# Editing a nanobody against a Bacillus head-tail adaptor protein

The nanobody covers several strands of the Bacillus head-tail adaptor protein, together with the loops beside them. This surface mixes aromatic and aliphatic side chains with acidic and basic ones.

Target sequence: MMNPGELKNRLIIQKVTTGEDENGFPIEIIEDIYKLRCKYKTVSTREYISANHEITALTYKFICRKHEIDSEMYVVFKDREFDIKHVHEFEDEMFVEITATVRE

Starting nanobody: QVQLVESGGGLVQAGGSLRLSCAASGSISRILIMGWYRQAPGKQRELVAAILFDGNIEYADSVKGRFTISRDNAKNTVYLQMNSLKPGDTAVYYCNLNQQRLRKLYDYWGQGTQVTVSS

Here is the predicted structure of the unmutated complex.
């Protein structure tokens, strides 16, 4: 069970939706869906950098309180955007682990 | 377009020290990683040290305790302090910057600076 006091970092879950401007033309709207506290770790930075002379992706795992996450959502962490690849719900159903990566 | 300019290389005796600098200029956006790689003749380019946007630092095992990477965010500059240099550290050292722009990753390399460590 995760100790909630260990969730010291901020995470924003955003979604891009379609809206209209003042003239009725479609535009993209960025929407903050959740603002969360999290614990994080880098999954593959060391392995990725060490095994390859080229950095093409960076993967993080975030642990936060459970929220419903759909395929249109993505992570913003320290002003960088990450695609959500996997959401794992822990057995107690209070916390989730989000695996997110910056894609090529 | 981003340009990376390395400086600080040269010839040094074993046991000596050098400090490399890499200044990034141009269309700098959300930097994910800045770091140093090296390539000796006939060998593949290998990681030396990298610093991430979240402050995490990675070192190759062969340089831990001897090299220190640091970053000046105001100048978009990364440094490599190389102490206790050995002949095996002889290589061309390349600066690397990986950044996010418009949700895409862009990877940039400098032209390299020669470091030669004599016995």
């Amino acid at each position: 069970m995760m100790n909630p006091g260990e969730l010291k970092n901020r995470l924003i879950i955003q979604k891009v939706t379609t809206g209209e401007d003042e003239n009725g033309f479609p535009i993209e709207i960025i929407e903050d869906i959740y603002k969360l506290r999290c614990k994080y770790k880098t999954v593959s930075t060391r392995e990725y950098i060490s095994a390859n002379h080229e950095i093409t992706a960076l993967t993080y795992k975030f642990i936060c309180r459970k929220h419903e996450i759909d395929s249109e959502m993505y992570v913003v962490f320290k002003d960088r955007e990450f695609d959500i690849k996997h959401v794992h719900e822990f057995e107690d159903e209070m916390f989730v682990e989000i695996t997110a990566t910056v894609r090529e | 377009q981003v340009q990376l300019v390395e400086s600080g290389g040269g010839l040094v005796q074993a046991g000596g020290s050098l400090r490399l600098s890499c200044a990034a200029s141009g269309s700098i956006s959300r930097i994910l990683i800045m770091g140093w790689y090296r390539q000796a003749p006939g060998k593949q380019r290998e990681l030396v040290a990298a610093i991430l946007f979240d402050g995490n630092i990675e070192y190759a095992d062969s340089v831990k305790g001897r090299f220190t990477i640091s970053r000046d965010n105001a100048k978009n500059t990364v440094y490599l302090q190389m102490n206790s240099l050995k002949p095996g550290d002889t290589a061309v050292y390349y600066c690397n910057l990986n950044q996010q722009r418009l949700r895409k990753l862009y990877d940039y390399w400098g032209q390299g600076t020669q470091v030669t460590v004599s016995s």

All structures and effects on binding are computed, not measured, and reflect a prediction model's assessment of the interface. Residues are numbered sequentially along each chain, without an antibody scheme. Each step edits the parent sequence, the best design so far, and its edits are kept only if the prediction improves.

## Step 1: R30N, L52P and Q100L

In CDR1, R30 lies against target D79 and R80 and hydrogen-bonds to the D79 backbone. L52 in CDR2 touches target T45 and L58, while Q100 in CDR3 hydrogen-bonds to the backbone of target E81.

Predicted affinity falls sharply, and the variant has no reliable placement. Lost hydrogen bonds or a backbone strained by proline could be responsible.

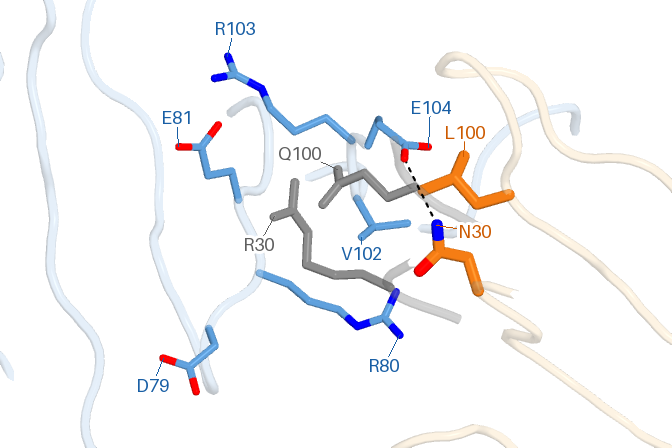
R30N and Q100L near target D79, R80 and E81, with old side chains gray, new ones orange and target residues blue. The close-ups each come from a single predicted structure, whose polar contacts are dashed; only those that persist from model to model count as bonds in the text.

## Step 2: L32G, D54F and E58Y

L32 in CDR1 touches target R80 and V102. In CDR2, D54 meets target Y40 and K78 and hydrogen-bonds to Y60, while E58 forms a salt bridge with target R46.

This combination is predicted to be very damaging, leaving the binding geometry uncertain. It removes a nonpolar side chain and two carboxylates, any of which might matter.

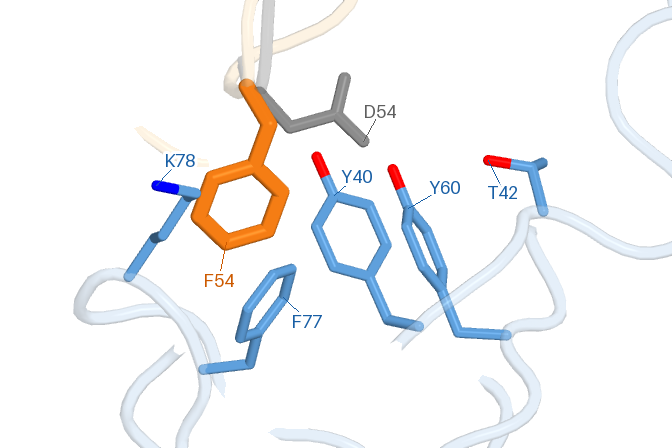
D54F near target Y40, Y60 and K78, with the variant laid onto the parent's pose.

## Step 3: D54L, R103F and L105I

D54 is the hydrogen-bond partner of target Y60. In CDR3, nanobody R103 makes salt bridges with target E81 and D83, and L105 rests on target V102, R103 and E104.

Predicted binding is much weaker, with no dependable new contacts. Leucine and phenylalanine cannot replace the polar interactions, which may explain the loss.

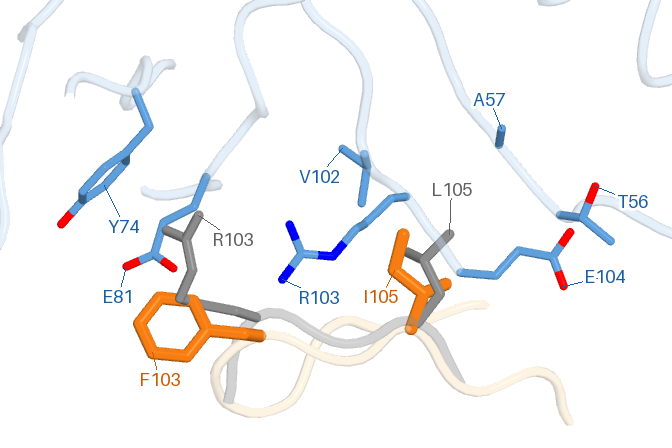
R103F and L105I overlaid on the parent's pose, near target Y74, E81 and V102.

## Step 4: F53H, Y59D and N98Y

F53 in CDR2 sits among target Y60, F77, K78, R80 and F82. Nanobody Y59 only grazes target R46, and N98 in CDR3 has no regular partner.

The variant is predicted to bind far more weakly, and its orientation is unresolved. A smaller, polar histidine may suit the aromatic cluster poorly, although the other edits could contribute.

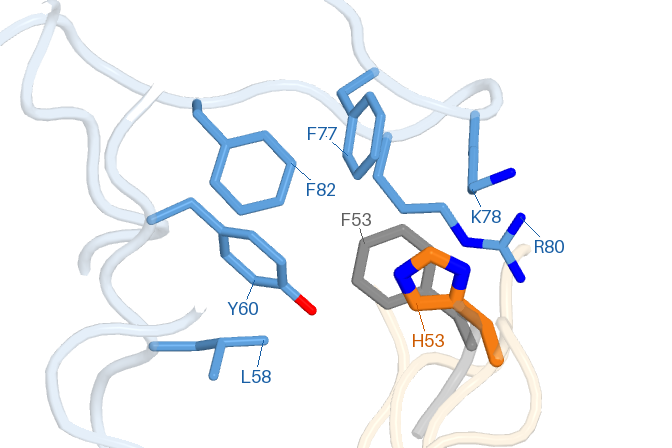
F53H overlaid on the parent's pose, among target Y60, F77 and F82.

## Step 5: F53Y

This edit adds just a hydroxyl to the ring that contacts target Y60, F77 and F82.

Predicted affinity falls steeply, and no convincing complex emerges. The site probably lacks either room for the hydroxyl or a partner to compensate for burying it.

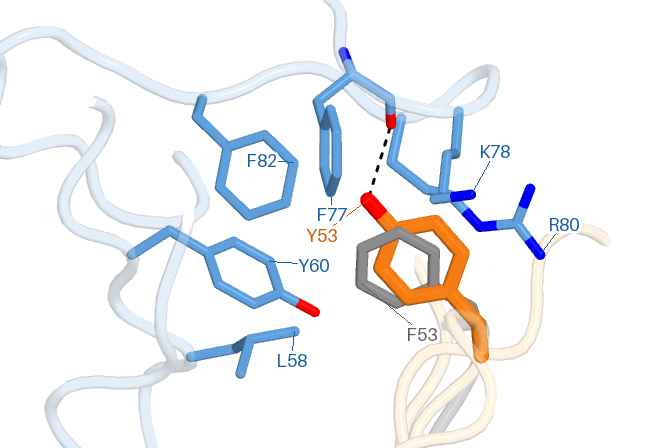
F53Y among target Y60, F77 and F82.

## Step 6: A50D

The methyl group of A50, in CDR2, touches target I49.

Aspartate is predicted to be highly damaging, and its contacts cannot be assigned. A likely cost is stripping water from a charged group beside a nonpolar side chain.

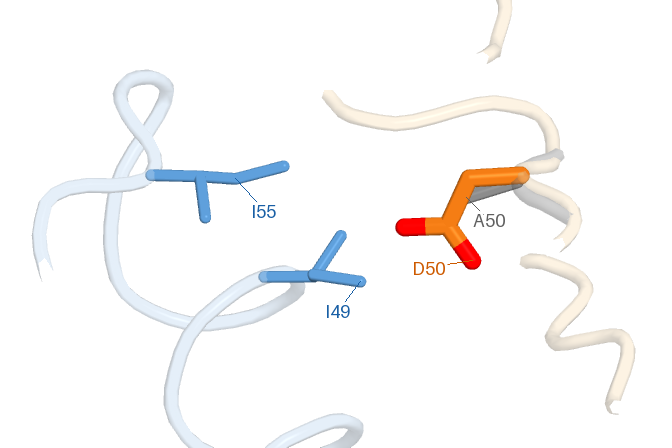
A50D overlaid on the parent's pose, near target I49 and I55.

## Step 7: L52N, D54V and R103K

L52 contacts target T45 and L58, D54 hydrogen-bonds to target Y60, and nanobody R103 pairs with target E81 and D83.

Predicted binding is far weaker, without a trustworthy docking arrangement. Lysine keeps the positive charge, so the two CDR2 changes in polarity are plausible causes, but neither is isolated.

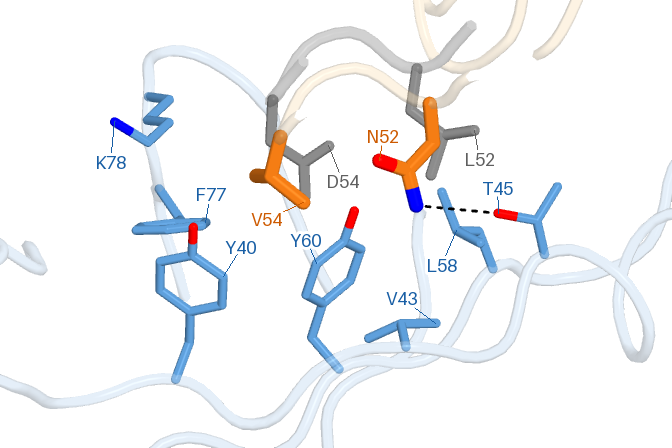
D54V and L52N near target Y40, T45, L58 and Y60.

## Step 8: R30F, N98G and D107L

R30 contacts target D79 and R80, with a hydrogen bond to the D79 backbone. Neither N98 nor D107, both in CDR3, touches the target consistently.

Predicted affinity rises, and all three edits enter the parent sequence. F30 gives up the hydrogen bond but still lies against D79 and R80. G98 has no steady partner, while L107 reaches target T56 and E104. Elsewhere, nanobody L105 gains a backbone-to-backbone hydrogen bond with target R103, and nanobody K64 is no longer near the like charge of target R46.

Replacing an acid with leucine near the acidic E104 may ease repulsion and add packing, though the gain belongs to the edits as a group.

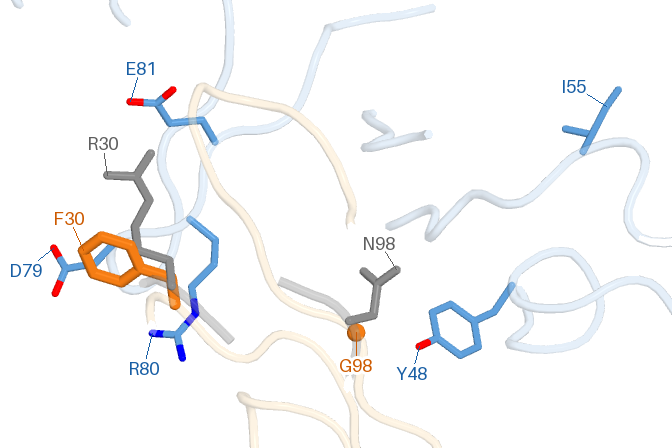
R30F and N98G with target I55, D79 and R80.

## Step 9: F30Y, D54V and K104N

F30 rests on target D79 and R80, and D54 hydrogen-bonds to target Y60. K104 in CDR3 only brushes target V102 and R103.

Against the new parent sequence, predicted binding is much weaker. Y30 and N104 keep their predecessors' contacts. V54 touches target Y40, Y60, F77 and K78 but loses the hydrogen bond, making it the likeliest cause.

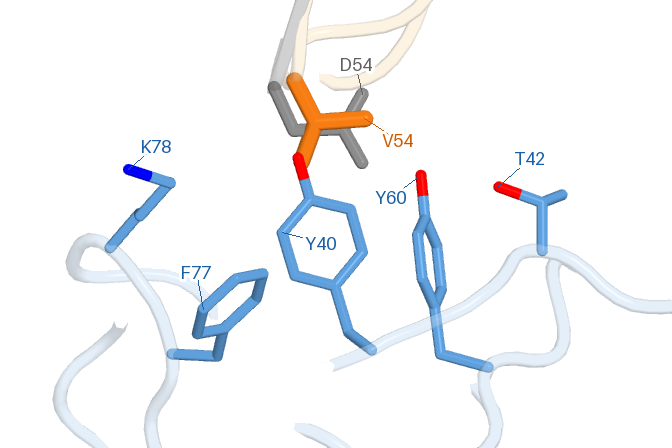
D54V beside target Y40, Y60, F77 and K78.

## Step 10: L32A

In the current parent sequence, L32 lies against target L58 and R80.

Shortening it makes predicted affinity fall sharply and leaves the nanobody's position in doubt. Alanine is probably too small to fill the space between these residues.

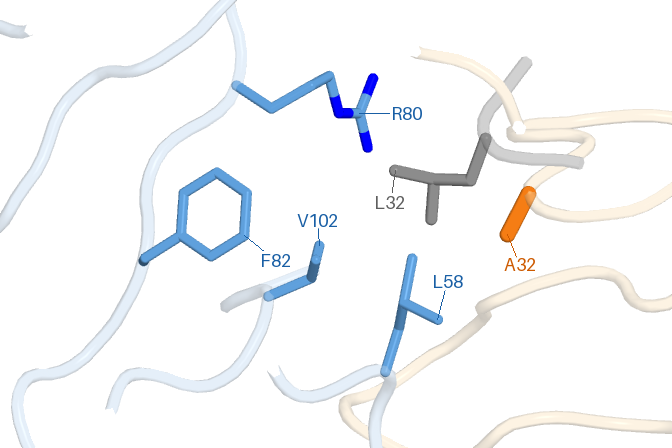
L32A near target L58, R80 and V102.

## Step 11: L105K

L105 contacts target T56, V102 and R103, and its backbone hydrogen-bonds to that of target R103.

The lysine variant is predicted to bind more weakly. K105 touches target I55 and V102, hydrogen-bonds to the T56 backbone and forms a salt bridge with E104. However, the backbone pairing disappears, as does the contact between nanobody L32 and target L58. The new polar interactions, which must compete with water, apparently fail to repay these losses.

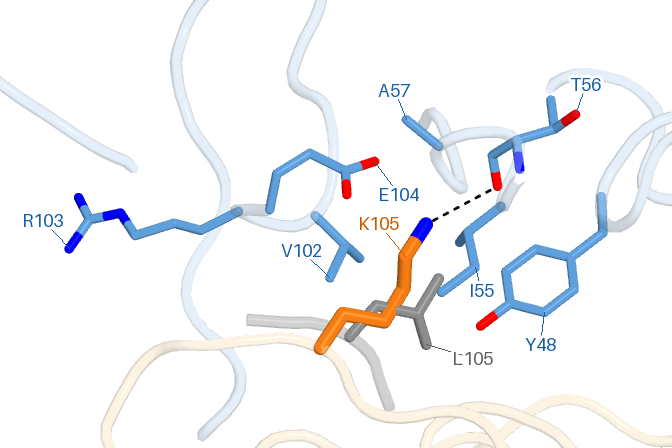
L105K among target I55, T56, V102 and E104.

## Step 12: L32Q

An amide replaces the branched hydrocarbon that meets target L58 and R80.

The edit is predicted to be severely damaging, and no clear binding mode remains. Taken with the alanine result, this suggests that the position needs nonpolar character as well as bulk.

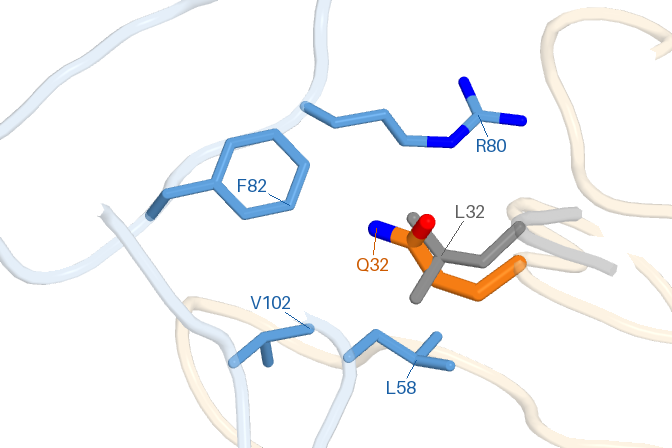
L32Q near target L58, R80 and F82.

## Step 13: D54E

D54 touches target Y40, Y60 and K78, hydrogen-bonding only to Y60. Glutamate lengthens the side chain by one methylene.

The variant is predicted to bind more tightly and becomes the parent sequence. E54 hydrogen-bonds to both Y40 and Y60 and also touches target F77, while nanobody N56 gains a hydrogen bond to target T42. The extra reach probably lets the carboxylate engage both tyrosines. Valine also touches F77 in step 9, so the hydrogen bonds seem the better explanation.

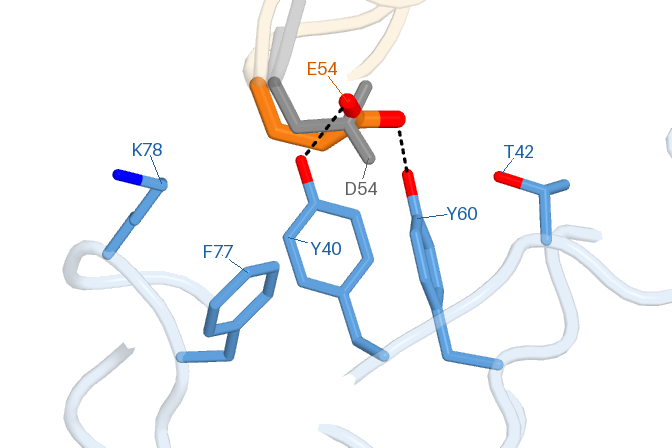
D54E beside target Y40, T42, Y60 and F77.

## Step 14: F30L

Leucine replaces the aromatic ring lying on target D79 and R80.

The edit is predicted to be tolerated, with essentially no change, so the parent sequence keeps F30. L30 touches the same residues, suggesting that nonpolar contact serves here with or without a ring.

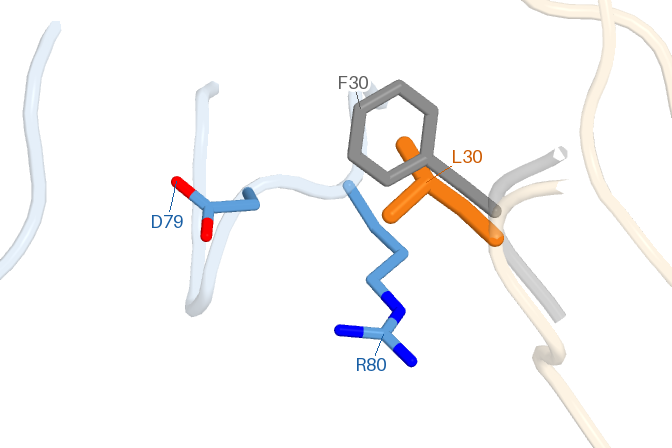
F30L against target D79 and R80.

## Step 15: I31L, L32I and A50W

The backbone of I31, in CDR1, hydrogen-bonds to target R80. L32 contacts target L58, R80 and V102, and A50 now just skims target I55.

Predicted affinity falls a long way, and the nanobody shifts on the target. L31 loses steady contact, I32 retains only L58, and W50 meets target T45. Nanobody F30, Q100 and L105 also lose contacts. The bulky tryptophan may displace the binder, or altered branching may disturb CDR1.

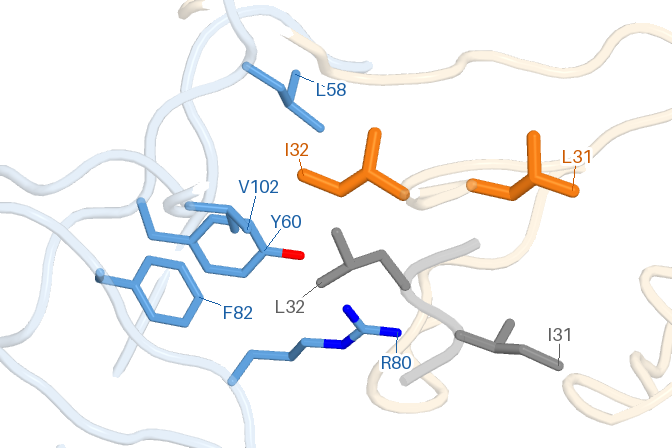
L32I and I31L near target L58, R80 and V102.

## Step 16: L32F, E54D and L105V

L32 and L105 both touch target V102, along with target L58 and T56 respectively. E54 bridges target Y40 and Y60.

Together these edits are predicted to be strongly damaging, and the complex is too uncertain to interpret. E54D undoes an earlier gain, and resizing the leucines may also spoil their fit.

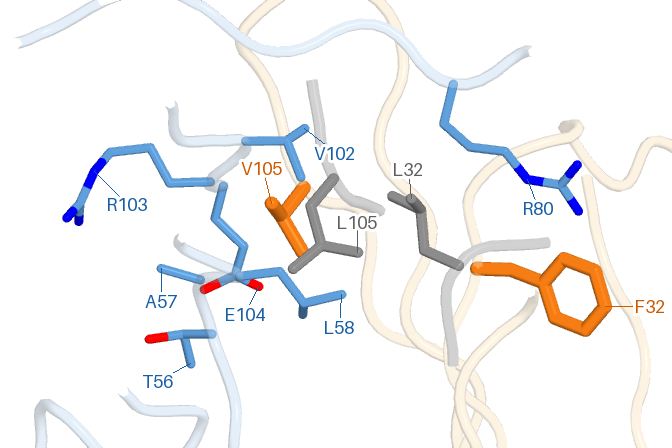
L105V and L32F overlaid on the parent's pose, near target T56, L58, R80 and V102.

## Step 17: F53M

A flexible, nonpolar chain replaces the ring held among target Y60, F77, K78, R80 and F82.

Predicted binding is much weaker, with no credible placement. Hydrophobicity alone seems insufficient. Since tyrosine also fares poorly, the site probably favors a flat ring without a polar group.

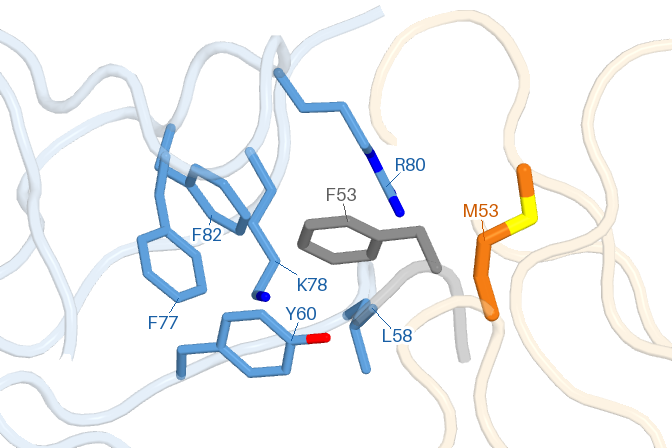
F53M among target Y60, F77 and F82.

## The design with R30F, D54E, N98G and D107L

The best design comes from step 13 and includes the edits of step 8. It is predicted to bind far more tightly than the starting nanobody, although confidence in its modelled interface is moderate.

Final sequence: QVQLVESGGGLVQAGGSLRLSCAASGSISFILIMGWYRQAPGKQRELVAAILFEGNIEYADSVKGRFTISRDNAKNTVYLQMNSLKPGDTAVYYCNLGQQRLRKLYLYWGQGTQVTVSS

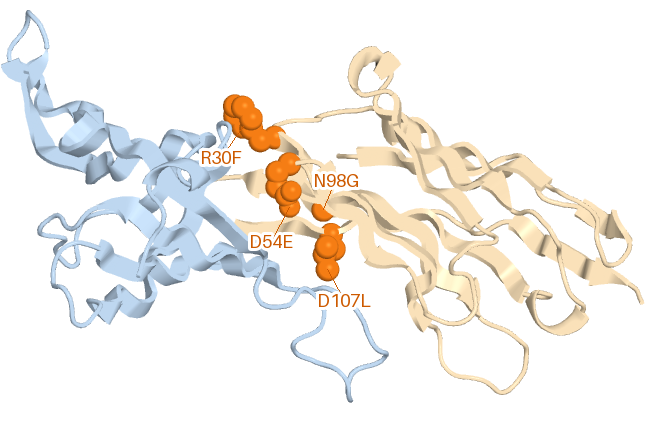
The whole final complex, with the target pale blue, the nanobody pale orange and side chains that differ from the start as orange spheres.

## What this target wants from a binder

The predictions favor phenylalanine at binder position 53, set against target Y60, F77 and F82, and glutamate at 54, long enough to hydrogen-bond to target Y40 and Y60. They favor leucine at 32, against target L58, R80 and V102, and at 105, where the backbone pairs with target R103.

Around these positions, phenylalanine and leucine serve about equally at binder position 30. G98 and L107 belong to a favorable combination, though their separate worth is unknown. Binder Q100 and R103 supply polar contacts to target E81 and D83, but neither is tested alone.

The predictions disfavor adding a hydroxyl or removing the ring at 53, a small or polar residue at 32, aspartate at 50 and lysine at 105. Every variant with a nonpolar residue at 54 also has much weaker predicted binding, always alongside other edits. On this surface, a new salt bridge or packing contact has to be weighed against the interactions it displaces.